# Mutating a minibinder against guanine deaminase

The target is a bacterial guanine deaminase, an enzyme that converts guanine to xanthine. The binding site is made of several loops and the helical segments beside them.

Target sequence: MCKNHAIIDQRMSEVVEFSKEHVNAGGIPFTAFVVNDKGEILGRGVNRVLENNDPTAHAEVEAIRDACKNTNKPHLRGMTLIASGEPCAMCYLNALYSGIGKVLFAADANEAAVHGFDYRSTYSMLADFPTRWPILINKHETKGALEPFKILLEKRTLG

Starting minibinder, 87 residues: SSKLIERFRKMSNDELIKLAEEIIERLERGEYKSKRELLDDVMELSIILSIFEKRAAESGDPKERKKLKKEMKKIRKILLKYLYLQG

Modelled complex:
């Protein structure tokens, strides 16, 4: 994790400026960087949900994907996520799954809400089991459902 | 803009409820000319919700608090459908 305050201050200013540029180009005010322990930007993202018709294309998700691609790794252990707006619950979970060790944001979720972007409901929602979400969730009894798992186990190399 | 937020803050609860209901009706119809018009409506509902949260917390009138909380519940339900625009 980067511990240089001057570099972090610079990256925070840059992510806000990046957000202003994105808004001026027709986007919404959400941008993000992934930085290493030296403060080097390994990945960048902007919200592209509407552009890509992808409901997961939040700035943080895009920055994490970009960083993983650029480092050729499926994890970002110990890195820092820098965001113009506080991550929603989906993006916090994405950061957790990737091994991000620190999250910094310029505008918090309450400030985003009073400025037209209220995603605060996502935090309590994702704290509950999925069966309590507004999604119908069922196990559908299916013959052979365990066979793919057994096939993978049978392919294990004896060493 | 901050001018939009300040205009909403000067509106009465009844005026804001009427505006929120008009926005909700548009969202339920789904007949938008552009993605920007949809985004603007969702942003306005978010602002109205934040104003109602503050007013309900500060109100000493139980009837007004109940009225605001009823509308807040409707707004939250709609905003949940548009989470993809939020963040």
């Amino acid at each position: 994790m980067c511990k240089n305050h001057a570099i972090i201050d610079q990256r925070m200013s840059e992510v806000v400026e990046f957000s202003k540029e994105h808004v001026n180009a027709g986007g919404i005010p959400f941008t993000a960087f992934v930085v290493n322990d030296k403060g080097e930007i390994l990945g960048r993202g902007v919200n592209r949900v509407l552009e890509n018709n992808d409901p997961t294309a939040h700035a943080e998700v895009e920055a994490i994907r970009d960083a993983c691609k650029n480092t050729n790794k499926p994890h970002l252990r110990g890195m820092t996520l820098i965001a113009s707006g506080e991550p929603c619950a989906m993006c916090y979970l994405n950061a957790l799954y990737s091994g991000i060790g620190k999250v910094l944001f310029a505008a918090d979720a309450n400030e985003a809400a009073v400025h037209g972007f209220d995603y605060r409901s996502t935090y309590s929602m994702l704290a509950d089991f999925p069966t309590r979400w507004p999604i119908l969730i069922n196990k559908h009894e299916t013959k052979g459902a365990l066979e793919p798992f057994k096939i993978l186990l049978e392919k294990r190399t004896l060493g | 803009s901050s001018k939009l937020i300040e205009r909403f803050r000067k509106m009465s609860n009844d005026e804001l409820i009427k505006l929120a209901e008009e926005i909700i009706e548009r969202l339920e119809r789904g007949e938008y000319k552009s993605k920007r018009e949809l985004l603007d409506d969702v942003m306005e509902l978010s602002i109205i919700l934040s104003i109602f949260e503050k007013r309900a917390a500060e109100s000493g009138d139980p009837k007004e608090r109940k009225k605001l909380k009823k509308e807040m519940k409707k707004i939250r339900k709609i905003l949940l459908k548009y989470l993809y625009l939020q963040g």

The binder makes contact mainly through helices 3 and 4. On helix 3, its Ser46 and Ser50 hydrogen-bond to the target backbone in the stretch from Ala113 to Asp118, and its Glu53 forms a salt bridge with target Arg120. Helix 4 lies against target residues including Leu50, Phe117 and Tyr119.

All structures and binding effects here come from computation, and none has been measured in a laboratory. Every mutation is in the binder, and each mutant is built on and compared with the incumbent, the best design so far.

## Glutamine 86 to methionine

Changing glutamine 86 to methionine is predicted to boost binding, and the mutant becomes the incumbent. At the end of helix 4, the glutamine rests against target Phe117, Asp118 and Tyr119 and hydrogen-bonds to the Asp118 backbone. Methionine gives up that bond but keeps both aromatic neighbours, which probably suit its flexible, nonpolar side chain better than a polar amide.

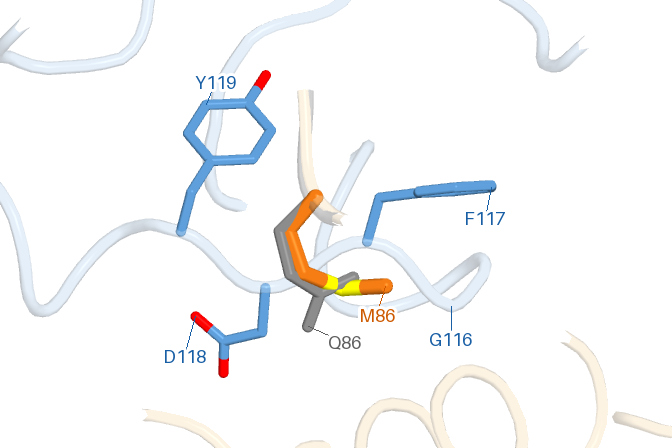
Glutamine 86 (gray) to methionine (orange), with target Gly116, Phe117, Asp118 and Tyr119 in blue. These views use one predicted model apiece and draw its polar contacts as dashes; the description keeps to bonds found in a majority of the models.

## Leucine 39 to isoleucine

With leucine 39 changed to isoleucine, predicted binding is sharply reduced, so leucine stays. This helix 3 position keeps its contact with target Ile28 but trades Phe117 for Leu50. Elsewhere, binder Lys35 loses its hydrogen bond to target Asn53, while the backbone of binder Tyr84 gains one to target His58. Isoleucine branches closer to the backbone, a shape that may fit this part of the helix poorly.

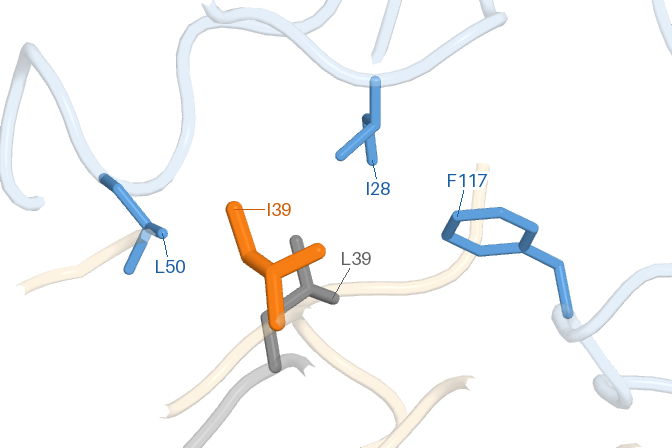
Leucine 39 to isoleucine, beside target Ile28, Leu50 and Phe117.

## Leucine 39 to isoleucine, glutamate 53 to alanine

Pairing leucine 39 to isoleucine with glutamate 53 to alanine ranks far lower than the incumbent, and both are dropped. The contact shifts of the previous mutant recur. Alanine, also on helix 3, removes the salt bridge to target Arg120 along with a likely repulsion from target Asp118. Since the isoleucine alone carries a large penalty, the alanine's effect is hard to read.

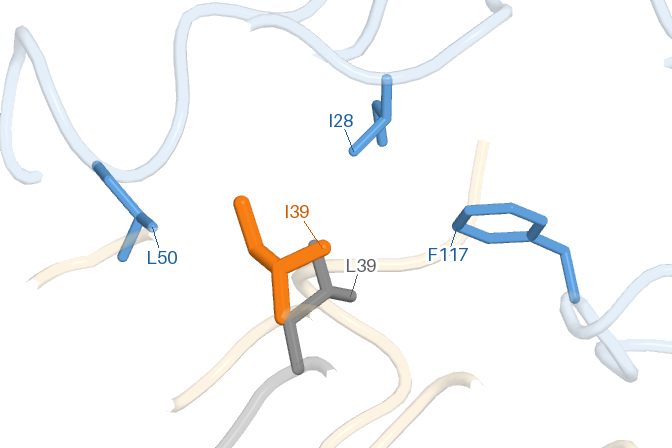
Leucine 39 to isoleucine in the double mutant, with target Ile28, Leu50 and Phe117.

## Leucine 49 to asparagine

Mutating leucine 49 to asparagine leaves predicted binding essentially unchanged, and the incumbent stands. From helix 3, leucine only grazes target Asp118, and asparagine merely brushes Asp118 and Arg120. Neither seems engaged enough to matter.

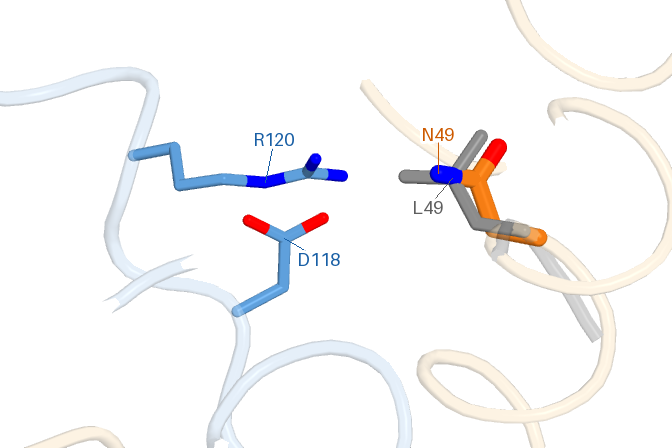
Leucine 49 to asparagine, near target Asp118 and Arg120.

## Leucine 49 to asparagine, glycine 87 to asparagine

The mutant combining leucine 49 to asparagine and glycine 87 to asparagine ranks about level with the incumbent and is not kept. Binder Asn49 now hydrogen-bonds to target Asp118. At the binder's C-terminus, Asn87 retains glycine's backbone bond to target Asn47 and reaches target Phe30, His58, Cys88 and Tyr119, hydrogen-bonding to His58 and the Glu86 backbone. The cost of stripping water from these polar groups may cancel the new contacts.

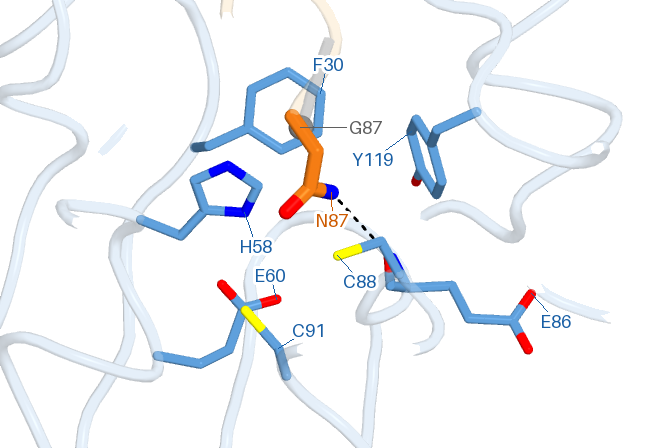
Glycine 87 to asparagine, among target Phe30, His58, Glu86, Cys88 and Tyr119.

## Leucine 79 to isoleucine, leucine 83 to isoleucine

With leucine 79 to isoleucine and leucine 83 to isoleucine, the design is expected to be a stronger binder, and both helix 4 mutations are carried forward. Position 79 still only skims target Asp118, while position 83 keeps target Thr122 and adds Tyr119. Binder Ile47 slips off target Gly116. Nonpolar packing on the tyrosine ring could explain the gain, but neither mutation is tested alone.

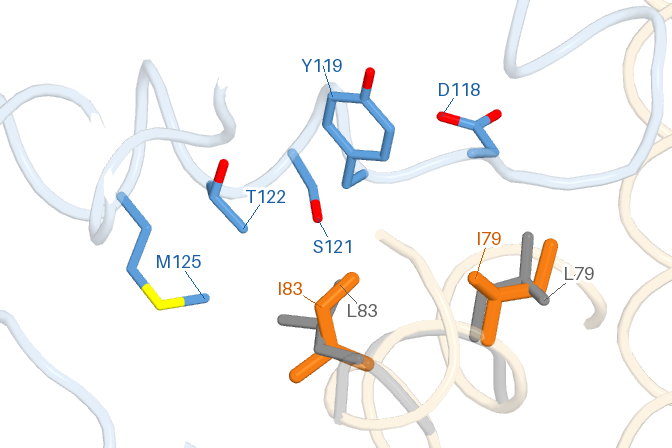
Leucines 79 and 83 to isoleucine, facing target Asp118, Tyr119, Ser121, Thr122 and Met125.

## Glycine 87 to asparagine

On its own, glycine 87 to asparagine leaves predicted binding about the same, and the incumbent holds. The side chain again nestles among target Phe30, His58, Cys88 and Tyr119 and hydrogen-bonds to His58. Binder Met86 loses touch with target Tyr119, which may offset part of the benefit.

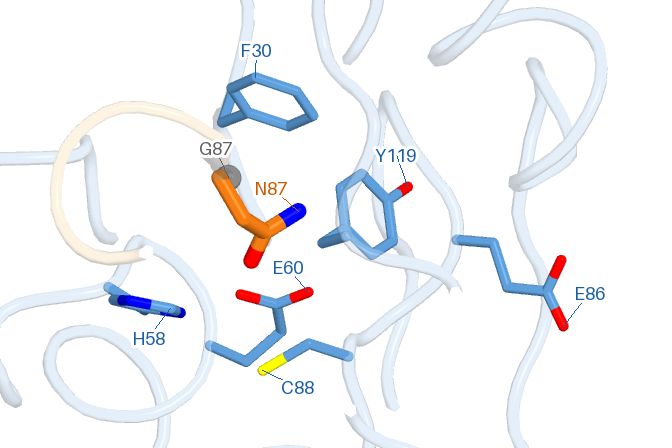
Glycine 87 to asparagine, with target Phe30, His58, Glu60, Glu86, Cys88 and Tyr119.

## Arginine 36 to tyrosine, leucine 80 to arginine, glycine 87 to asparagine

Together, arginine 36 to tyrosine, leucine 80 to arginine and glycine 87 to asparagine improve predicted binding, and all three enter the incumbent. On helix 3, the old arginine has no lasting partner, whereas tyrosine offers a broad ring to target Leu50. On helix 4, position 80 moves from target Met125 to the polar Ser121. Binder Asn87 meets target Phe30, His58 and Tyr119, bonding to His58 through both side chain and backbone.

Elsewhere, binder Ile47 regains target Gly116 and binder Ile79 settles against target Asp118, while binder Leu39 loosens from target Phe117. Asparagine alone makes little difference, so the gain presumably needs at least one of the other mutations.

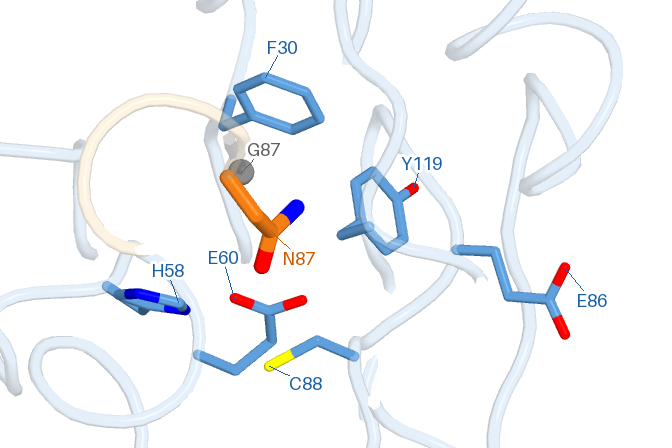
Glycine 87 to asparagine in the triple mutant, with target Phe30, His58, Cys88 and Tyr119.

## Isoleucine 5 to aspartate, serine 50 to isoleucine

Changing isoleucine 5 to aspartate and serine 50 to isoleucine is predicted to diminish binding, and neither is kept. Aspartate abandons helix 1's contact with target His115. On helix 3, isoleucine touches target Ala113 and Val114 but has no hydroxyl to bond with their backbone as serine does. Hydrogen bonds from binder Ser46 to target Phe117 and from the binder Asn87 backbone to target His58 also disappear. Either mutation could be responsible.

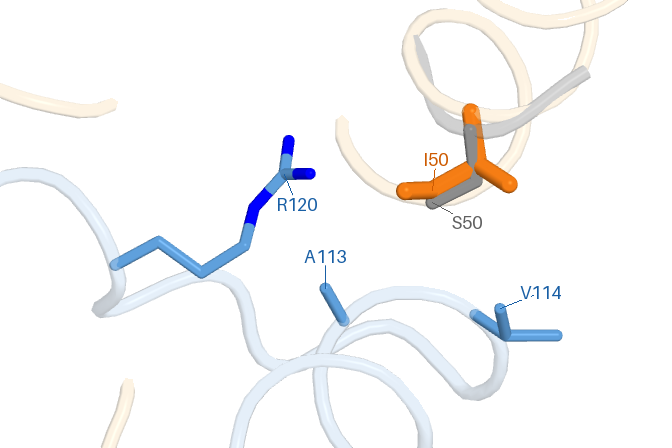
Serine 50 to isoleucine, next to target Ala113, Val114 and Arg120.

## Arginine 80 to isoleucine, isoleucine 83 to valine

The mutant with arginine 80 to isoleucine and isoleucine 83 to valine ranks lower and is set aside. Position 80 keeps target Ser121 and adds Met125, and valine still reaches target Tyr119 and Thr122. Nearby contacts shift both ways: binder Ile79 leaves target Asp118, for example, while binder Tyr84 picks up target Pro55. The smaller valine may fill its space less well, but the contacts give no clear explanation.

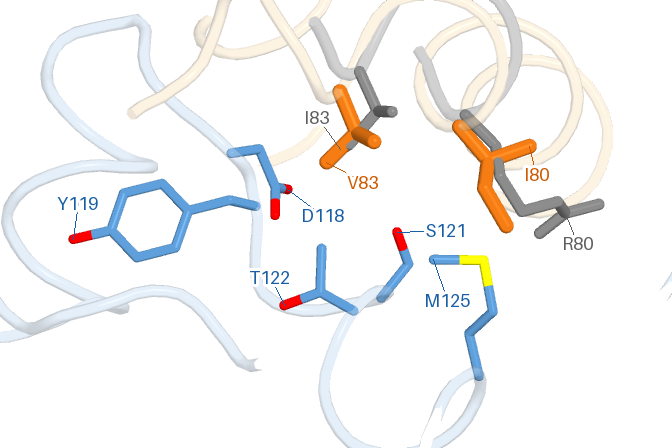
Arginine 80 to isoleucine and isoleucine 83 to valine, against target Tyr119, Ser121, Thr122 and Met125.

## Methionine 43 to leucine

Methionine 43 to leucine is expected to give a weaker binder, so methionine remains. Both side chains reach from helix 3 to target Gly116 and Phe117, but with leucine, binder Ile47 loses its hold on Gly116. A glycine leaves the target backbone exposed, and unbranched methionine may lie against it more easily.

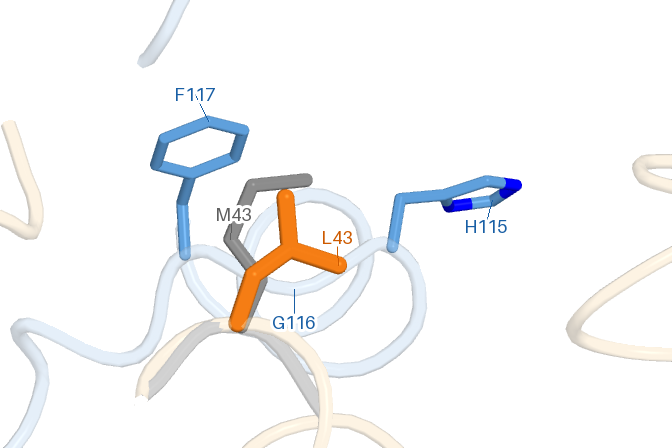
Methionine 43 to leucine, over target His115, Gly116 and Phe117.

## Leucine 39 to isoleucine, methionine 86 to glutamate

Combining leucine 39 to isoleucine with methionine 86 to glutamate greatly reduces predicted binding, and the incumbent stays. Leucine now only brushes target Ile28, Leu50 and Phe117, while isoleucine sits more firmly on the first two. Glutamate hydrogen-bonds to the target Asp118 backbone, but brings a negative charge near that acidic residue and the rings of Phe117 and Tyr119. Binder Ser46 also loses its bonds to the backbone of target Phe117 and Asp118. Given isoleucine's earlier penalty, glutamate's share is uncertain.

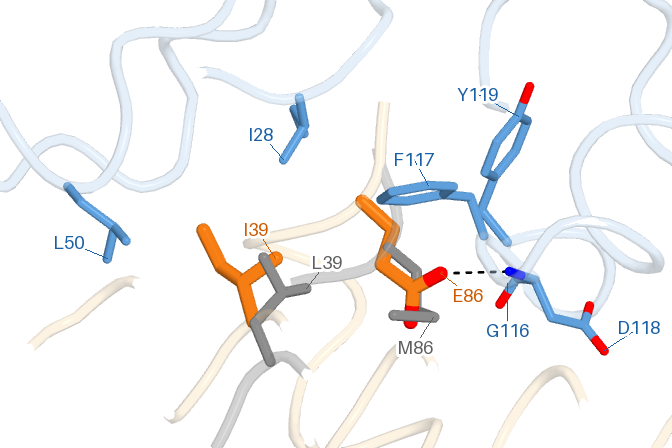
Leucine 39 to isoleucine and methionine 86 to glutamate, with target Ile28, Leu50, Phe117, Asp118 and Tyr119.

## Isoleucine 47 to leucine

After changing isoleucine 47 to leucine, predicted binding is reduced, and the mutation is discarded. This helix 3 position keeps target Gly116 and adds His115, but binder Ile5 loses that same histidine, and the binder Asn87 backbone loses its bond to target His58. Leucine may simply crowd out a neighbour that fits better.

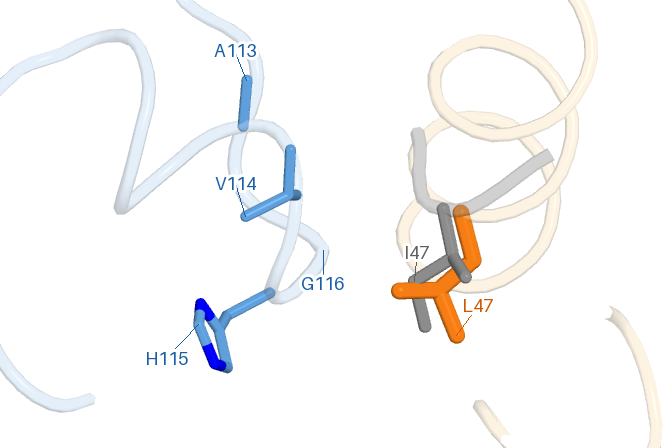
Isoleucine 47 to leucine, alongside target Ala113, Val114, His115 and Gly116.

## Tyrosine 36 to histidine, glutamate 53 to aspartate, arginine 80 to glycine

Tyrosine 36 to histidine, glutamate 53 to aspartate and arginine 80 to glycine are jointly predicted to diminish binding, so none is adopted. Histidine exchanges packing on target Leu50 for a hydrogen bond to the target Gly26 backbone. Aspartate, a carbon shorter than glutamate, loses the salt bridge to target Arg120. Glycine gives up target Ser121 and may loosen helix 4, where binder Ile79 parts from target Asp118. These effects cannot be separated.

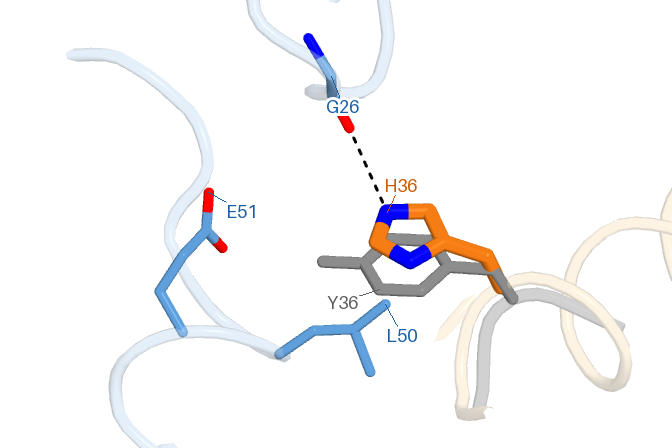
Tyrosine 36 to histidine, near target Gly26, Leu50 and Glu51.

## Arginine 9 to alanine

With arginine 9 changed to alanine, predicted binding is roughly unchanged, and the incumbent is retained. This helix 1 arginine makes only glancing contact with target Val114, so alanine, which has no steady contact, probably gives up little.

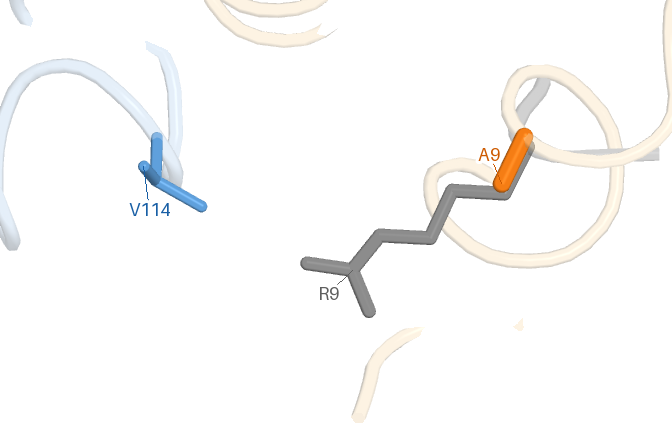
Arginine 9 to alanine, beside target Val114.

## The final design

The best design is the mutant that introduces Tyr36, Arg80 and Asn87, on top of the earlier Met86, Ile79 and Ile83. It ranks far higher than the starting design, and its interface is predicted with confidence.

Final sequence: SSKLIERFRKMSNDELIKLAEEIIERLERGEYKSKYELLDDVMELSIILSIFEKRAAESGDPKERKKLKKEMKKIRKIIRKYIYLMN

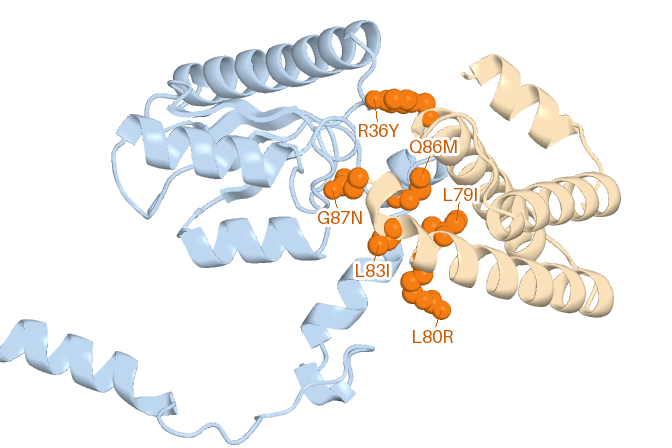
The final complex, with the target pale blue, the binder pale orange and the side chains that differ from the start as orange spheres.

## What this target wants from a binder

The predictions favor a close fit along the target stretch from Ala113 to Thr122. On binder helix 3, that means small hydroxyl side chains at 46 and 50 to bond with the target backbone, methionine at 43 and isoleucine at 47 over target Gly116, and a glutamate at 53 long enough to reach target Arg120. Binder Ile5 adds nonpolar cover for target His115. On helix 4, they favor methionine at 86 against target Phe117 and Tyr119, with isoleucines at 79 and 83.

Binder Tyr36 on target Leu50, binder Arg80 by target Ser121 and binder Asn87 at target His58 are favored as a group. Single mutations support the choices at 39, 43, 47 and 86, while the others rest on combined mutations or modelled contacts.

The clearest thing to avoid is isoleucine in place of leucine at 39, followed by leucine at 43 or 47. Binder positions 9 and 49 tolerate the substitutions tried. Extra hydrogen bonds alone do not reliably improve predicted binding here, whereas the exact shape of a nonpolar side chain can matter a great deal.